# Antibody side chains at the surface of a cupin domain

The target is a cupin type-2 domain-containing protein from the unclassified Microgenomates group.

Target sequence: MKLIHSKTIPFQTVNHVGSTVQKKVLIDKGIIPSLEKFSLATFKPGESAPSHVHTSMYEVYFVDQGLITFTVSSKKIELQKGDCLIIEPNEEHAAINTTQSPTHLIYLGIANG

Starting antibody Fv, with heavy (H:) and light (L:) chains each numbered sequentially: VH: QVQLVQSGAEVKKPGSSVKVSCKASGGSIRNLVISWVRQAPGQGLEWMGWIWALFDATNYAQKFQGRVIITADESSNTAYMELNSLKSEDTAVYYCAKQPIKYPGAKSDDDDWQKAIWGQGTMVTVSS VL: DIVLTQTPLSLPVSLGDQASISCRSSQSLVDSDGINMLHWYLQKPGQSPKLLIYKASKRASGVPDRFSGSGSGTDFTLKISRVEAEDLGVYFCSQTLRVFILTFGAGTKLELK

Predicted complex (target, then binder):
């Protein structure tokens, strides 16, 4: 059994193609087989994650609070609290909070084999 | 470096429409937030709305809601602003401008602020 | 809803003078990170506006160090330590606190006596 207290976890740099962002990483690579990352992220009003793609990883986004707009393989998808989005390997994606309130996301990265 | 080049001056009659173009070079319009701002002769700057083509997202200032349509064509790398039901009060220079983008949790967006770019402006004259 | 009030509306100067331009906001322009979202532009005759100062005090690329910005909350000042001929034109303050909503001051014309 392992207990992780979110309050004690620092923000950690996560690299994306052409940019650097910070997330609260609760579970990092090497702890659970195939789990690359389990983290919390906040999109303040007007913040966006740049367009990028992963060739060997699934990504799961769960909206804990607020609204967010994704594009996945050029398809616009709007998410609200309680929605869960699976992004498959080789799907180019980006996200933006166009609202005036913060959005809280839970993120998982899962290796493809 | 991004550059924005706008279409030429236009003379229009009241009740007609105008469509101003804003062509990007040095970067894809898809990845830019383009705002439209106008300036009547001897007056200040007035924001009209913005588009972000990547997300098919637009927003319009309340004053222009229902009269303005902002679009983008990724194949020609061009944004457009169309203003309908023109009045003499719509006589102005119309600008397109790139807005800064901020990433969640990023330490700084200063690089994107340093790339603030405006088009050269398009004079639209509405007269009978 | 945010109103920016610039003073003075016209500022006659001689070359080499100091110049000071004020911008007052109807609401605080401090964002959730403590950043003042107030910016300054110069518009020379027949030209589009050009960014001078962003986030109250940061100089844009290529802007001479004779330009400085200060202030916080609702009260902001642009100063020019020694006015040069190329500095003549209209100065606008602008806010970006409200995501994707822009507001501009009425402008201050810097002109020769």
């Amino acid at each position: 059994m392992k207990l992780i207290h979110s309050k004690t976890i620092p923000f950690q740099t996560v690299n994306h193609v052409g940019s650097t962002v910070q997330k609260k990483v609760l579970i990092d690579k090497g702890i659970i087989p195939s789990l690359e990352k389990f983290s919390l992220a906040t999109f303040k009003p007007g913040e966006s994650a740049p367009s990028h793609v992963h060739t060997s990883m699934y990504e799961v986004y769960f909206v804990d609070q607020g609204l967010i707009t994704f594009t996945v393989s050029s398809k616009k998808i709007e998410l609200q609290k309680g929605d869960c989005l699976i992004i498959e390997p080789n799907e180019e994606h980006a996200a933006i909070n166009t609202t005036q309130s913060p959005t809280h996301l839970i993120y998982l990265g899962i290796a493809n084999g | 470096q991004v550059q924005l080049v706008q279409s030429g001056a236009e003379v229009k009659k009241p009740g007609s429409s105008v469509k101003v173009s804003c062509k990007a070079s040095g970067g894809s319009i898809r990845n830019l937030v383009i705002s439209w701002v106008r300036q009547a002769p001897g007056q200040g700057l007035e924001w009209m709305g913005w588009i972000w083509a990547l997300f098919d997202a637009t927003n319009y200032a309340q004053k222009f809601q229902g009269r303005v349509i902002i679009t983008a064509d990724e194949s020609s790398n061009t944004a457009y602003m169309e203003l309908n039901s023109l009045k003499s009060e719509d006589t102005a220079v119309y600008y397109c401008a790139k807005q800064p983008i901020k990433y969640p949790g990023a330490k700084s967006d200063d690089d994107d602020w340093q790339k603030a770019i405006w088009g050269q402006g398009t004079m639209v004259t509405v007269s009978s | 809803d945010i109103v920016l009030t610039q003073t003075p509306l016209s500022l006659p100067v001689s070359l080499g003078d100091q110049a000071s331009i004020s911008c007052r906001s109807s609401q605080s322009l401090v964002d959730s990170d403590g950043i003042n979202m107030l910016h300054w532009y110069l518009q020379k005759p027949g030209q589009s506006p050009k960014l001078l100062i962003y986030k109250a005090s940061k100089r844009a690329s290529g802007v001479p160090d004779r330009f400085s910005g200060s202030g916080s909350g609702t009260d902001f000042t642009l100063k020019i330590s020694r006015v040069e001929a190329e500095d003549l034109g209209v100065y606008f303050c602008s806010q970006t606190l409200r995501v994707f909503i822009l507001t501009f001051g009425a402008g201050t014309k810097l002109e020769l006596k």

All structures and effects on binding described here are computed, not measured.

## Threonine in place of H:Gly105

The first mutant puts threonine in place of H:Gly105, in CDR-H3. The starting design has no reliably modelled position on the target, so the glycine has no known partners. The change is disfavored by the calculation, and the starting sequence stays. The mutant also lacks a dependable binding mode, leaving no contacts to explain the result.

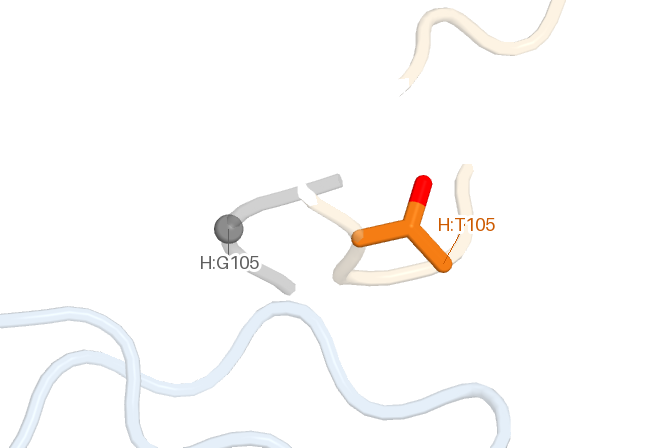
Threonine in place of H:Gly105, with the old side chain gray and the new one orange; target residues, blue in the close-ups, are too distant to appear here. Dashes in these pictures mark polar contacts in a single prediction; the discussion ignores those that don't recur across predictions.

## Phenylalanine in place of H:Pro104

Next door, phenylalanine goes in place of H:Pro104, which likewise has no assignable contacts. Predicted binding is greatly improved, and this becomes the best design so far.

A defined complex now emerges. The ring rests against target residues Gln22, Ala41, Thr42 and Phe43, while the backbone of H:Phe104 hydrogen-bonds to that of target Ser48. A broad aromatic side chain probably fills this site as proline cannot. Removing proline also frees the loop backbone and supplies an amide hydrogen, which may help it pair with the target strand.

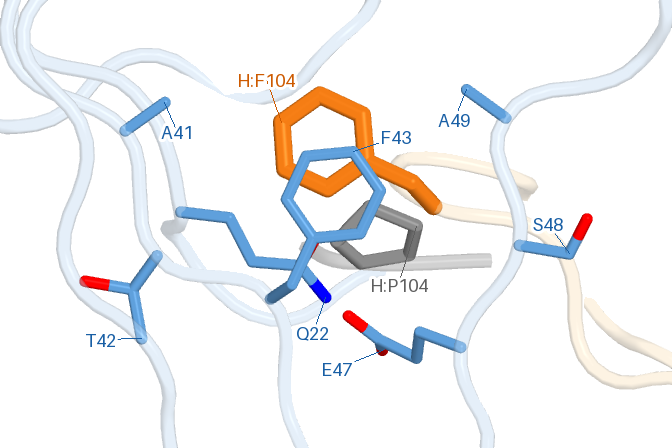
Phenylalanine in place of H:Pro104, among target residues including Gln22, Ala41, Thr42, Phe43 and Ser48.

## Threonine in place of H:Arg30, asparagine in place of H:Tyr103

This mutant has threonine in place of H:Arg30, a CDR-H1 residue that grazes target Thr71 and Ser74, and asparagine in place of H:Tyr103, which lies against target Ser48 and Pro50. It scores below the best design so far, and both changes are dropped.

H:Thr30 makes no lasting contact. H:Asn103 still meets Pro50 and hydrogen-bonds to Ser48, and H:Lys102 gains a salt bridge to target Glu47. However, H:Phe104 trades target Gln22 and Thr42 for Lys23 and Glu47, and H:Phe55 loses target Phe70. The disturbed packing may outweigh the new polar bonds, though neither change can be blamed individually.

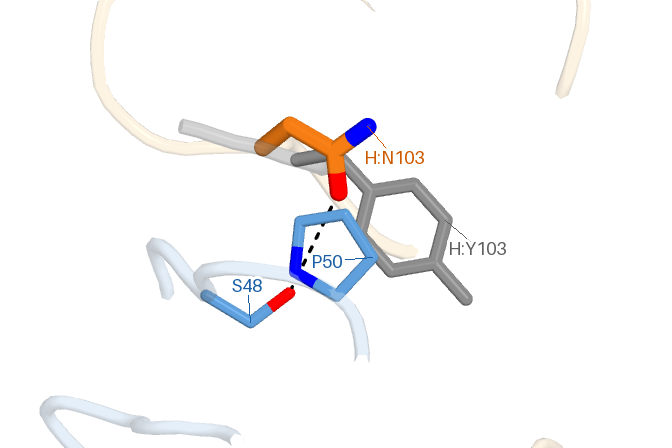
Asparagine in place of H:Tyr103, beside target Ser48 and Pro50.

## Valine in place of H:Phe55, histidine in place of H:Lys107

In CDR-H2, valine goes in place of H:Phe55, which covers target Phe70, Thr71, Ala94, Ala95 and Ile96. In CDR-H3, histidine goes in place of H:Lys107, which only brushes target Val17, Gly18 and Ser19. The pair underperforms badly in silico and is discarded.

No reliable complex remains. Losing the extensively packed ring is the likelier cause, but this mutant cannot separate the two changes.

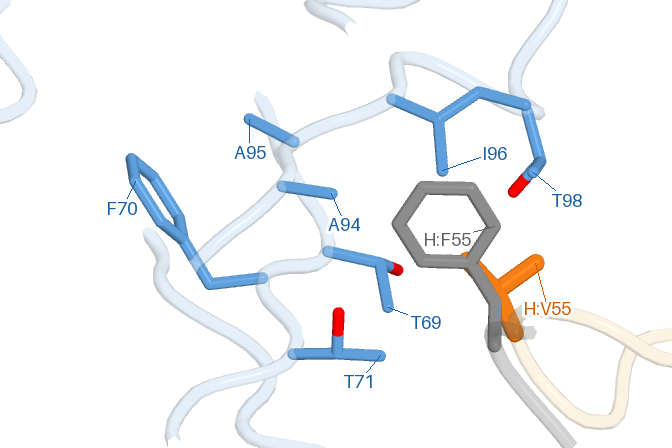
Valine in place of H:Phe55, with target residues including Phe70, Thr71, Ala94, Ala95 and Ile96.

## Arginine in place of L:Leu97

CDR-L3 receives arginine in place of L:Leu97, whose contact with target Gln100 is marginal. Predicted binding is essentially unchanged, so leucine stays. Arginine is just as loosely engaged, although H:Trp50 picks up target Thr98. Such a peripheral position apparently accepts either a hydrophobic or a charged group.

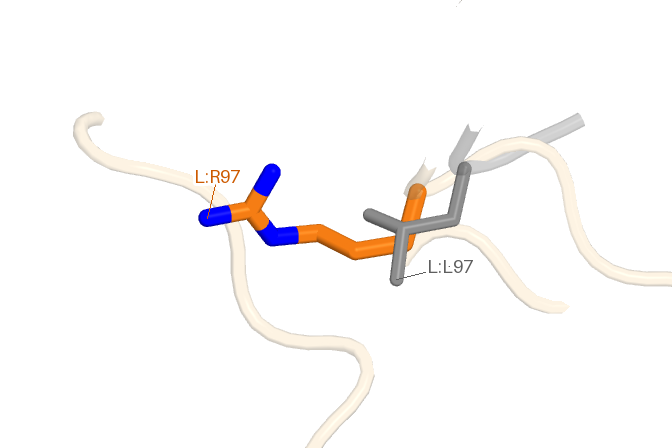
Arginine in place of L:Leu97, with no target residue near enough to draw.

## Histidine in place of H:Phe104

Here histidine goes in place of H:Phe104, the ring seated on target Gln22, Ala41, Thr42 and Phe43. The mutant scores about level with the best design so far, which keeps phenylalanine.

Histidine retains the Phe43 contact and the backbone bond to target Ser48. It packs less widely but hydrogen-bonds to target Glu47 and the Thr42 backbone, while H:Lys107 settles against target Ser19. Polar bonds seem to compensate for the smaller ring at this partly polar site.

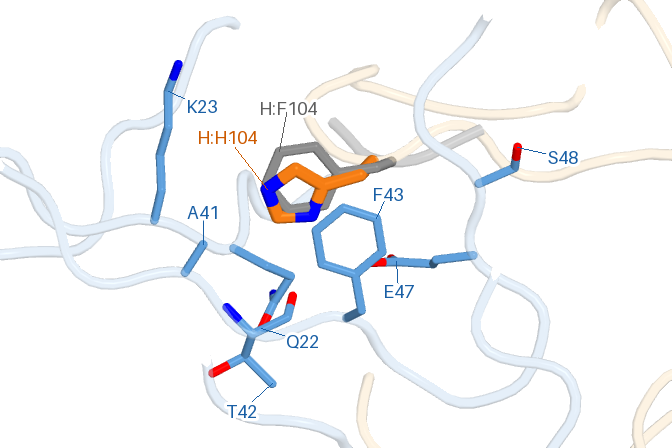
Histidine in place of H:Phe104, with target residues including Thr42, Phe43, Glu47 and Ser48.

## Leucine in place of H:Phe55

This mutant carries only leucine in place of H:Phe55, the residue spanning target Phe70, Thr71 and Ala94 through Ile96. The calculation strongly disfavors it, and phenylalanine is retained.

The antibody again has no dependable placement, so altering this position alone can undo the modelled complex. Hydrophobicity seems insufficient: a flat ring can probably cover these strands in a way that a branched aliphatic group cannot.

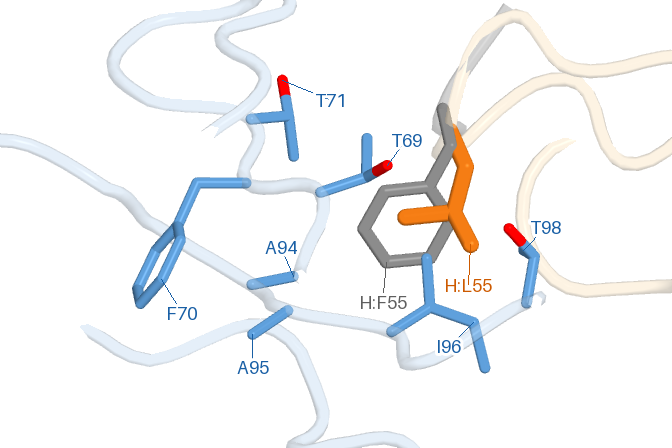
Leucine in place of H:Phe55, overlaid on the earlier complex near target Phe70, Thr71, Ala94, Ala95 and Ile96.

## Tyrosine in place of H:Lys102, tryptophan in place of L:Arg98

Tyrosine goes in place of H:Lys102, which lies along target Glu47 and shares a backbone hydrogen bond with Ser48. With it comes tryptophan in place of L:Arg98, which skims target Gln100. Predicted binding is sharply reduced, and neither change is kept.

The mutant yields no trustworthy complex. Bulky rings may crowd the interface, or the acidic Glu47 may need a positive neighbor, but the individual effects are unresolved.

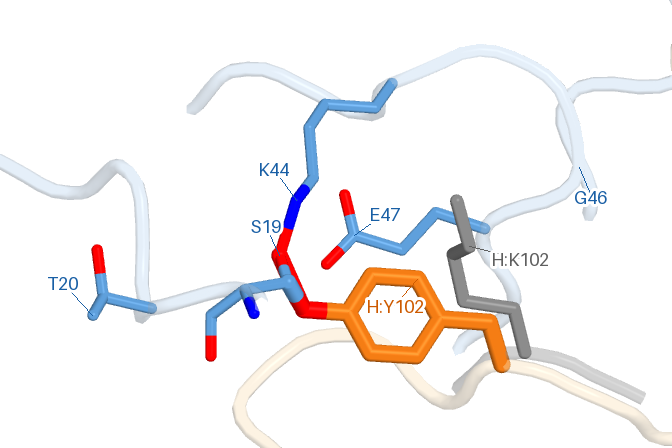
Tyrosine in place of H:Lys102, near target Ser19, Thr20, Lys44, Gly46 and Glu47.

## Phenylalanine in place of H:Trp52

CDR-H2 takes phenylalanine in place of H:Trp52, which touches target Ser48 and Ile96. This mutant outperforms the best design so far in silico and replaces it.

The smaller ring gives up Ser48 but holds Ile96, which L:Phe100 now also reaches. Trimming the bulky indole plausibly lets both chains close around this hydrophobic side chain.

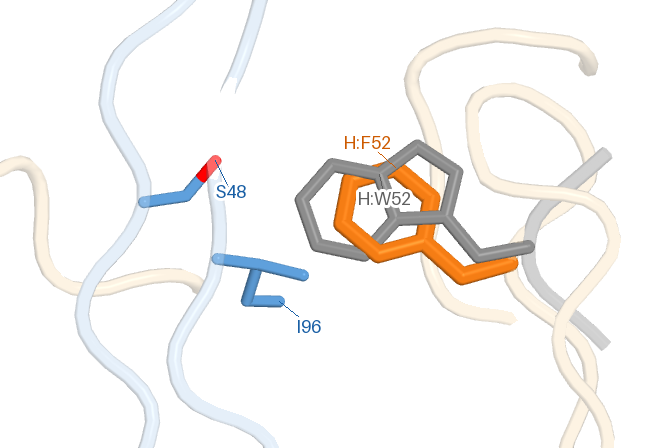
Phenylalanine in place of H:Trp52, beside target Ser48 and Ile96.

## Threonine in place of L:Arg98

Threonine is tried in place of L:Arg98, which now rests against target Gln100. The calculation shows no clear preference, so arginine remains. Threonine makes only glancing contact with Gln100, suggesting that neither arginine's reach nor its charge contributes much.

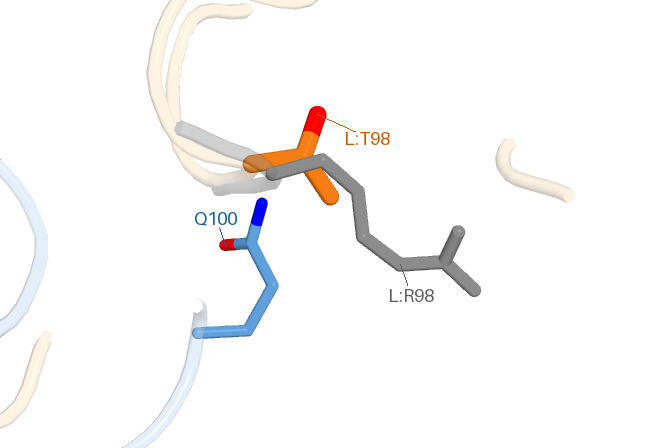
Threonine in place of L:Arg98, near target Gln100.

## Glutamate in place of H:Lys107

The charge is reversed with glutamate in place of H:Lys107, which at this stage touches target Ser19 and makes a backbone hydrogen bond to Thr20. Predicted binding stays about the same, and lysine is kept. Glutamate only brushes target Val14, Asn15 and Gly18 through Thr20. These loop residues are uncharged, which may explain the indifference.

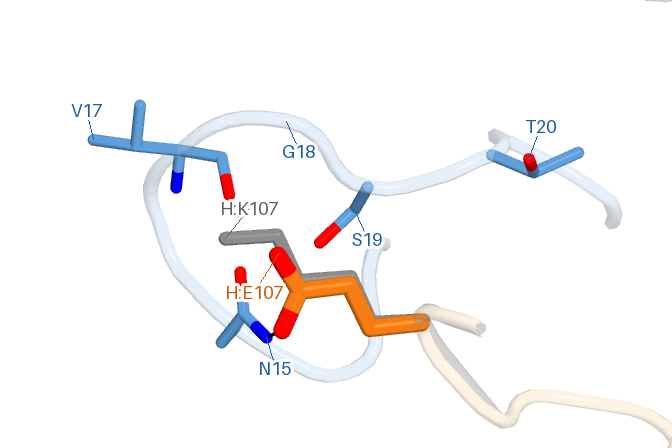
Glutamate in place of H:Lys107, near target Asn15, Val17, Gly18, Ser19 and Thr20.

## Threonine in place of L:Phe100

In CDR-L3, threonine goes in place of L:Phe100, one of the rings against target Ile96. The mutant scores far below the best design so far and is set aside.

Threonine hydrogen-bonds to target Gln100 but does not pack against Ile96, and L:Val99 loses target Thr98. A polar bond, which competes with water, is probably poor compensation for the lost hydrophobic cover.

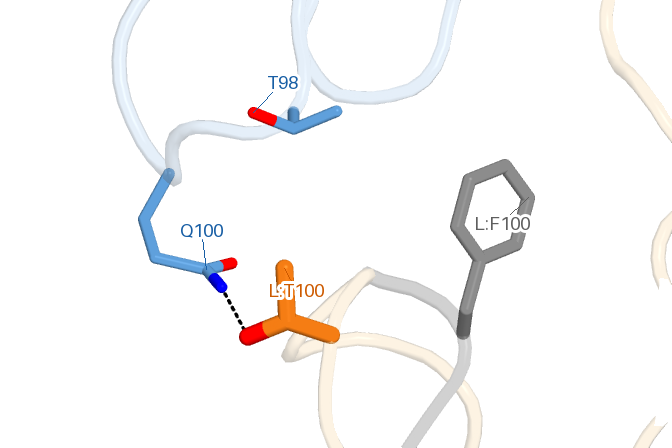
Threonine in place of L:Phe100, with target Thr98 and Gln100 and the old binder overlaid on the new pose.

## Leucine in place of H:Ala57, glutamine in place of L:Arg98

This mutant combines leucine in place of H:Ala57, a CDR-H2 residue without a stable target contact, and glutamine in place of L:Arg98, which leans on target Gln100. The calculation favors it, and both changes enter the best design so far.

Leucine reaches target Thr69, extending the packed surface near H:Phe55, whereas glutamine scarcely meets Gln100. Since threonine at L:98 makes little difference, leucine is the more plausible contributor, but it is not tested alone.

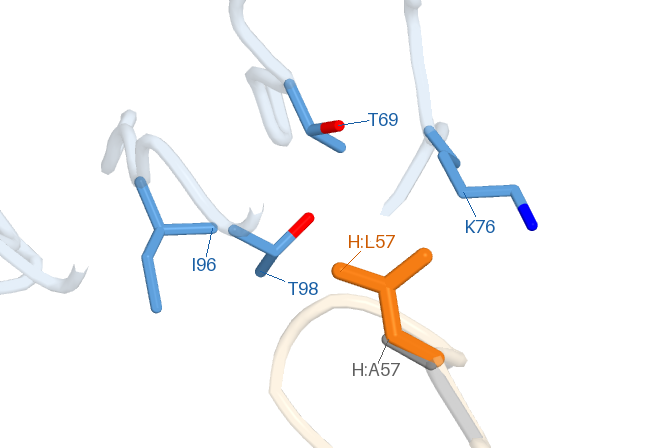
Leucine in place of H:Ala57, with target Thr69, Lys76, Ile96 and Thr98.

## Tyrosine in place of H:Phe104, threonine in place of L:Val99

Two hydroxyls are introduced: tyrosine in place of H:Phe104, which contacts target Gln22 and Ala41 through Phe43, and threonine in place of L:Val99. The valine nestles against target Pro45, Gly46, Thr98 and Gln100, with a backbone hydrogen bond to Gln100. Predicted binding is reduced, so both changes are rejected.

Tyrosine loses the Gln22 contact. Threonine gains a hydrogen bond to the backbone of target Thr99 but stops packing against Pro45 and Gln100. Lost packing may be the cost, although this pair alone cannot show which change matters.

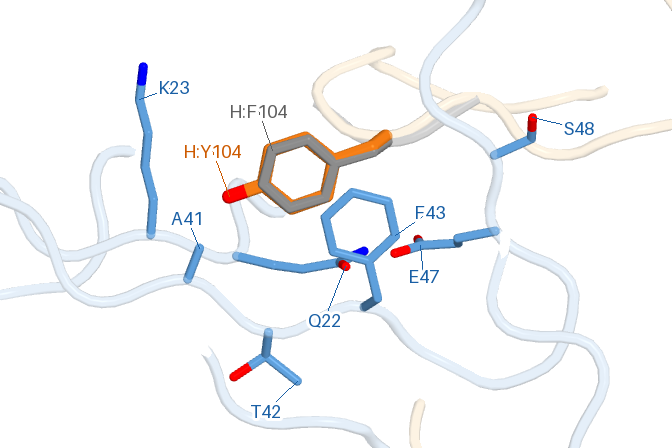
Tyrosine in place of H:Phe104, with target residues including Gln22, Ala41, Thr42 and Phe43.

## Glutamine in place of L:Met37

CDR-L1 receives glutamine in place of L:Met37, which has no persistent target contact. The two designs score alike, and methionine stays. Glutamine is equally unengaged, which probably explains the tie. Elsewhere, H:Phe104 reaches target Val14 and the H:Ala106 backbone bonds to target Thr20, without evident benefit.

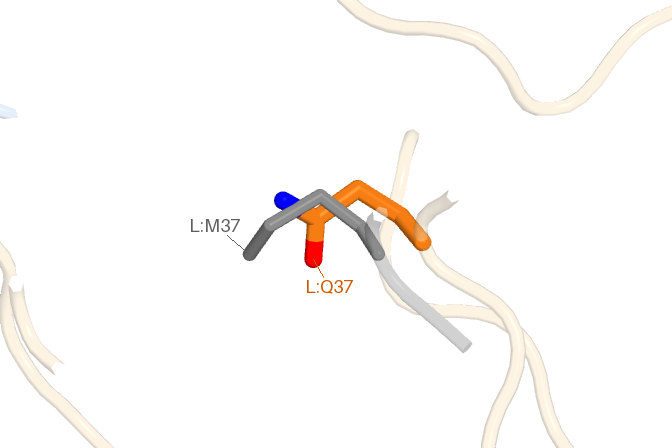
Glutamine in place of L:Met37, with no target residue within drawing range.

## Tyrosine in place of H:Phe55

Tyrosine goes in place of H:Phe55, which now covers target Thr69 through Thr71 and Ala94 through Ile96. The mutant underperforms in silico, and phenylalanine remains.

The ring keeps all those contacts and adds hydrogen bonds to target Ser48 and the Ala95 backbone, so the contacts do not explain the decline. Stripping water from the hydroxyl may cost more than the bonds return. Still, the complex persists, unlike with leucine, consistent with a need for a ring.

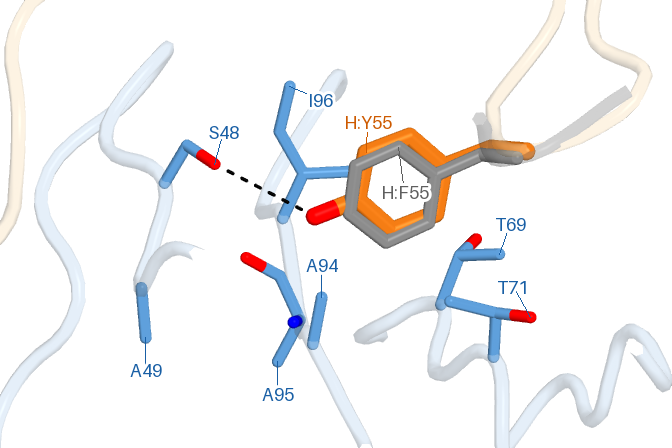
Tyrosine in place of H:Phe55, with target residues including Ser48, Thr69, Thr71, Ala95 and Ile96.

## Tyrosine alone in place of H:Phe104

Tyrosine now appears by itself in place of H:Phe104, the ring against target Gln22, Ala41, Thr42 and Phe43. Predicted binding is effectively unchanged, and phenylalanine is retained.

Tyrosine still packs against Thr42 and Phe43, preserves the backbone bond to target Ser48, and hydrogen-bonds to the Gln22 backbone. This tolerance suggests that the earlier double mutant suffers from threonine in place of L:Val99, alone or in combination with tyrosine.

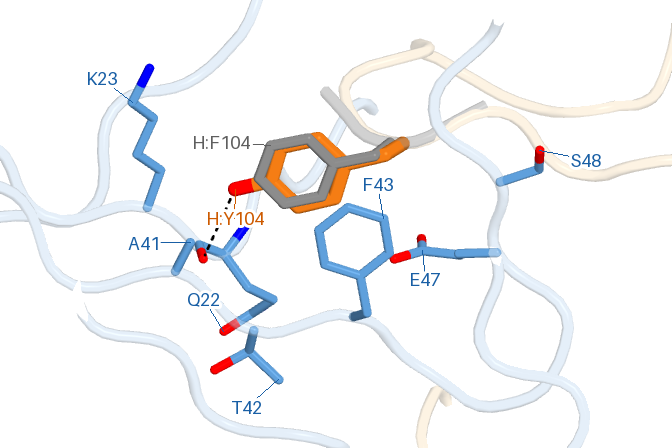
Tyrosine alone in place of H:Phe104, with target residues including Gln22, Thr42, Phe43 and Ser48.

## The resulting design

The best design overall has phenylalanine in place of both H:Pro104 and H:Trp52, leucine in place of H:Ala57, and glutamine in place of L:Arg98. It scores far above the start in silico, with a moderately confident modelled interface.

Its sequence: VH: QVQLVQSGAEVKKPGSSVKVSCKASGGSIRNLVISWVRQAPGQGLEWMGWIFALFDLTNYAQKFQGRVIITADESSNTAYMELNSLKSEDTAVYYCAKQPIKYFGAKSDDDDWQKAIWGQGTMVTVSS VL: DIVLTQTPLSLPVSLGDQASISCRSSQSLVDSDGINMLHWYLQKPGQSPKLLIYKASKRASGVPDRFSGSGSGTDFTLKISRVEAEDLGVYFCSQTLQVFILTFGAGTKLELK

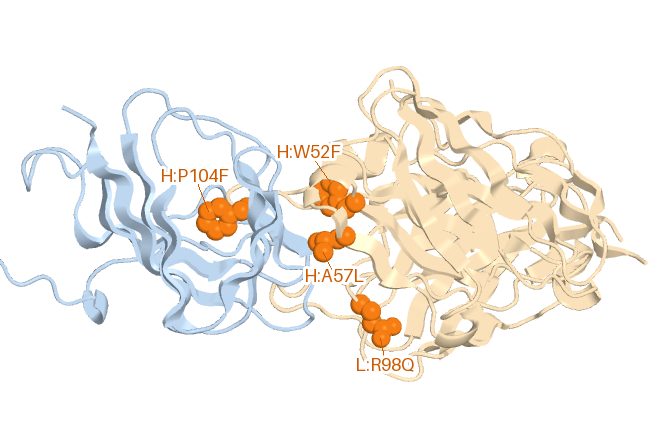
The whole complex, with the target pale blue, the binder pale orange and side chains that differ from the start as orange spheres.

## What the target asks of a binder

The predictions favor aromatic rings at three sites. At H:104, beside target Thr42 and Phe43, phenylalanine, histidine and tyrosine serve about equally, each with a backbone bond to target Ser48. The strands bearing target Thr69 to Thr71 and Ala94 to Ile96 are stricter, preferring phenylalanine at H:55. Target Ile96 is best covered by phenylalanines at both H:52 and L:100.

Evidence from paired changes more tentatively favors leucine at H:57, valine at L:99, tyrosine at H:103 and lysine at H:102. L:Asp33 forms a modelled salt bridge with target Lys44, though its importance is untested. The peripheral positions H:107, L:37, L:97 and L:98 each tolerate a change in charge or polarity.

The calculations argue against proline at H:104, aliphatic side chains or tyrosine at H:55, the larger tryptophan at H:52, and threonine at L:100. Across these mutants, extra hydrogen bonds at best offset lost packing, so the predictions favor securing well-fitted rings first.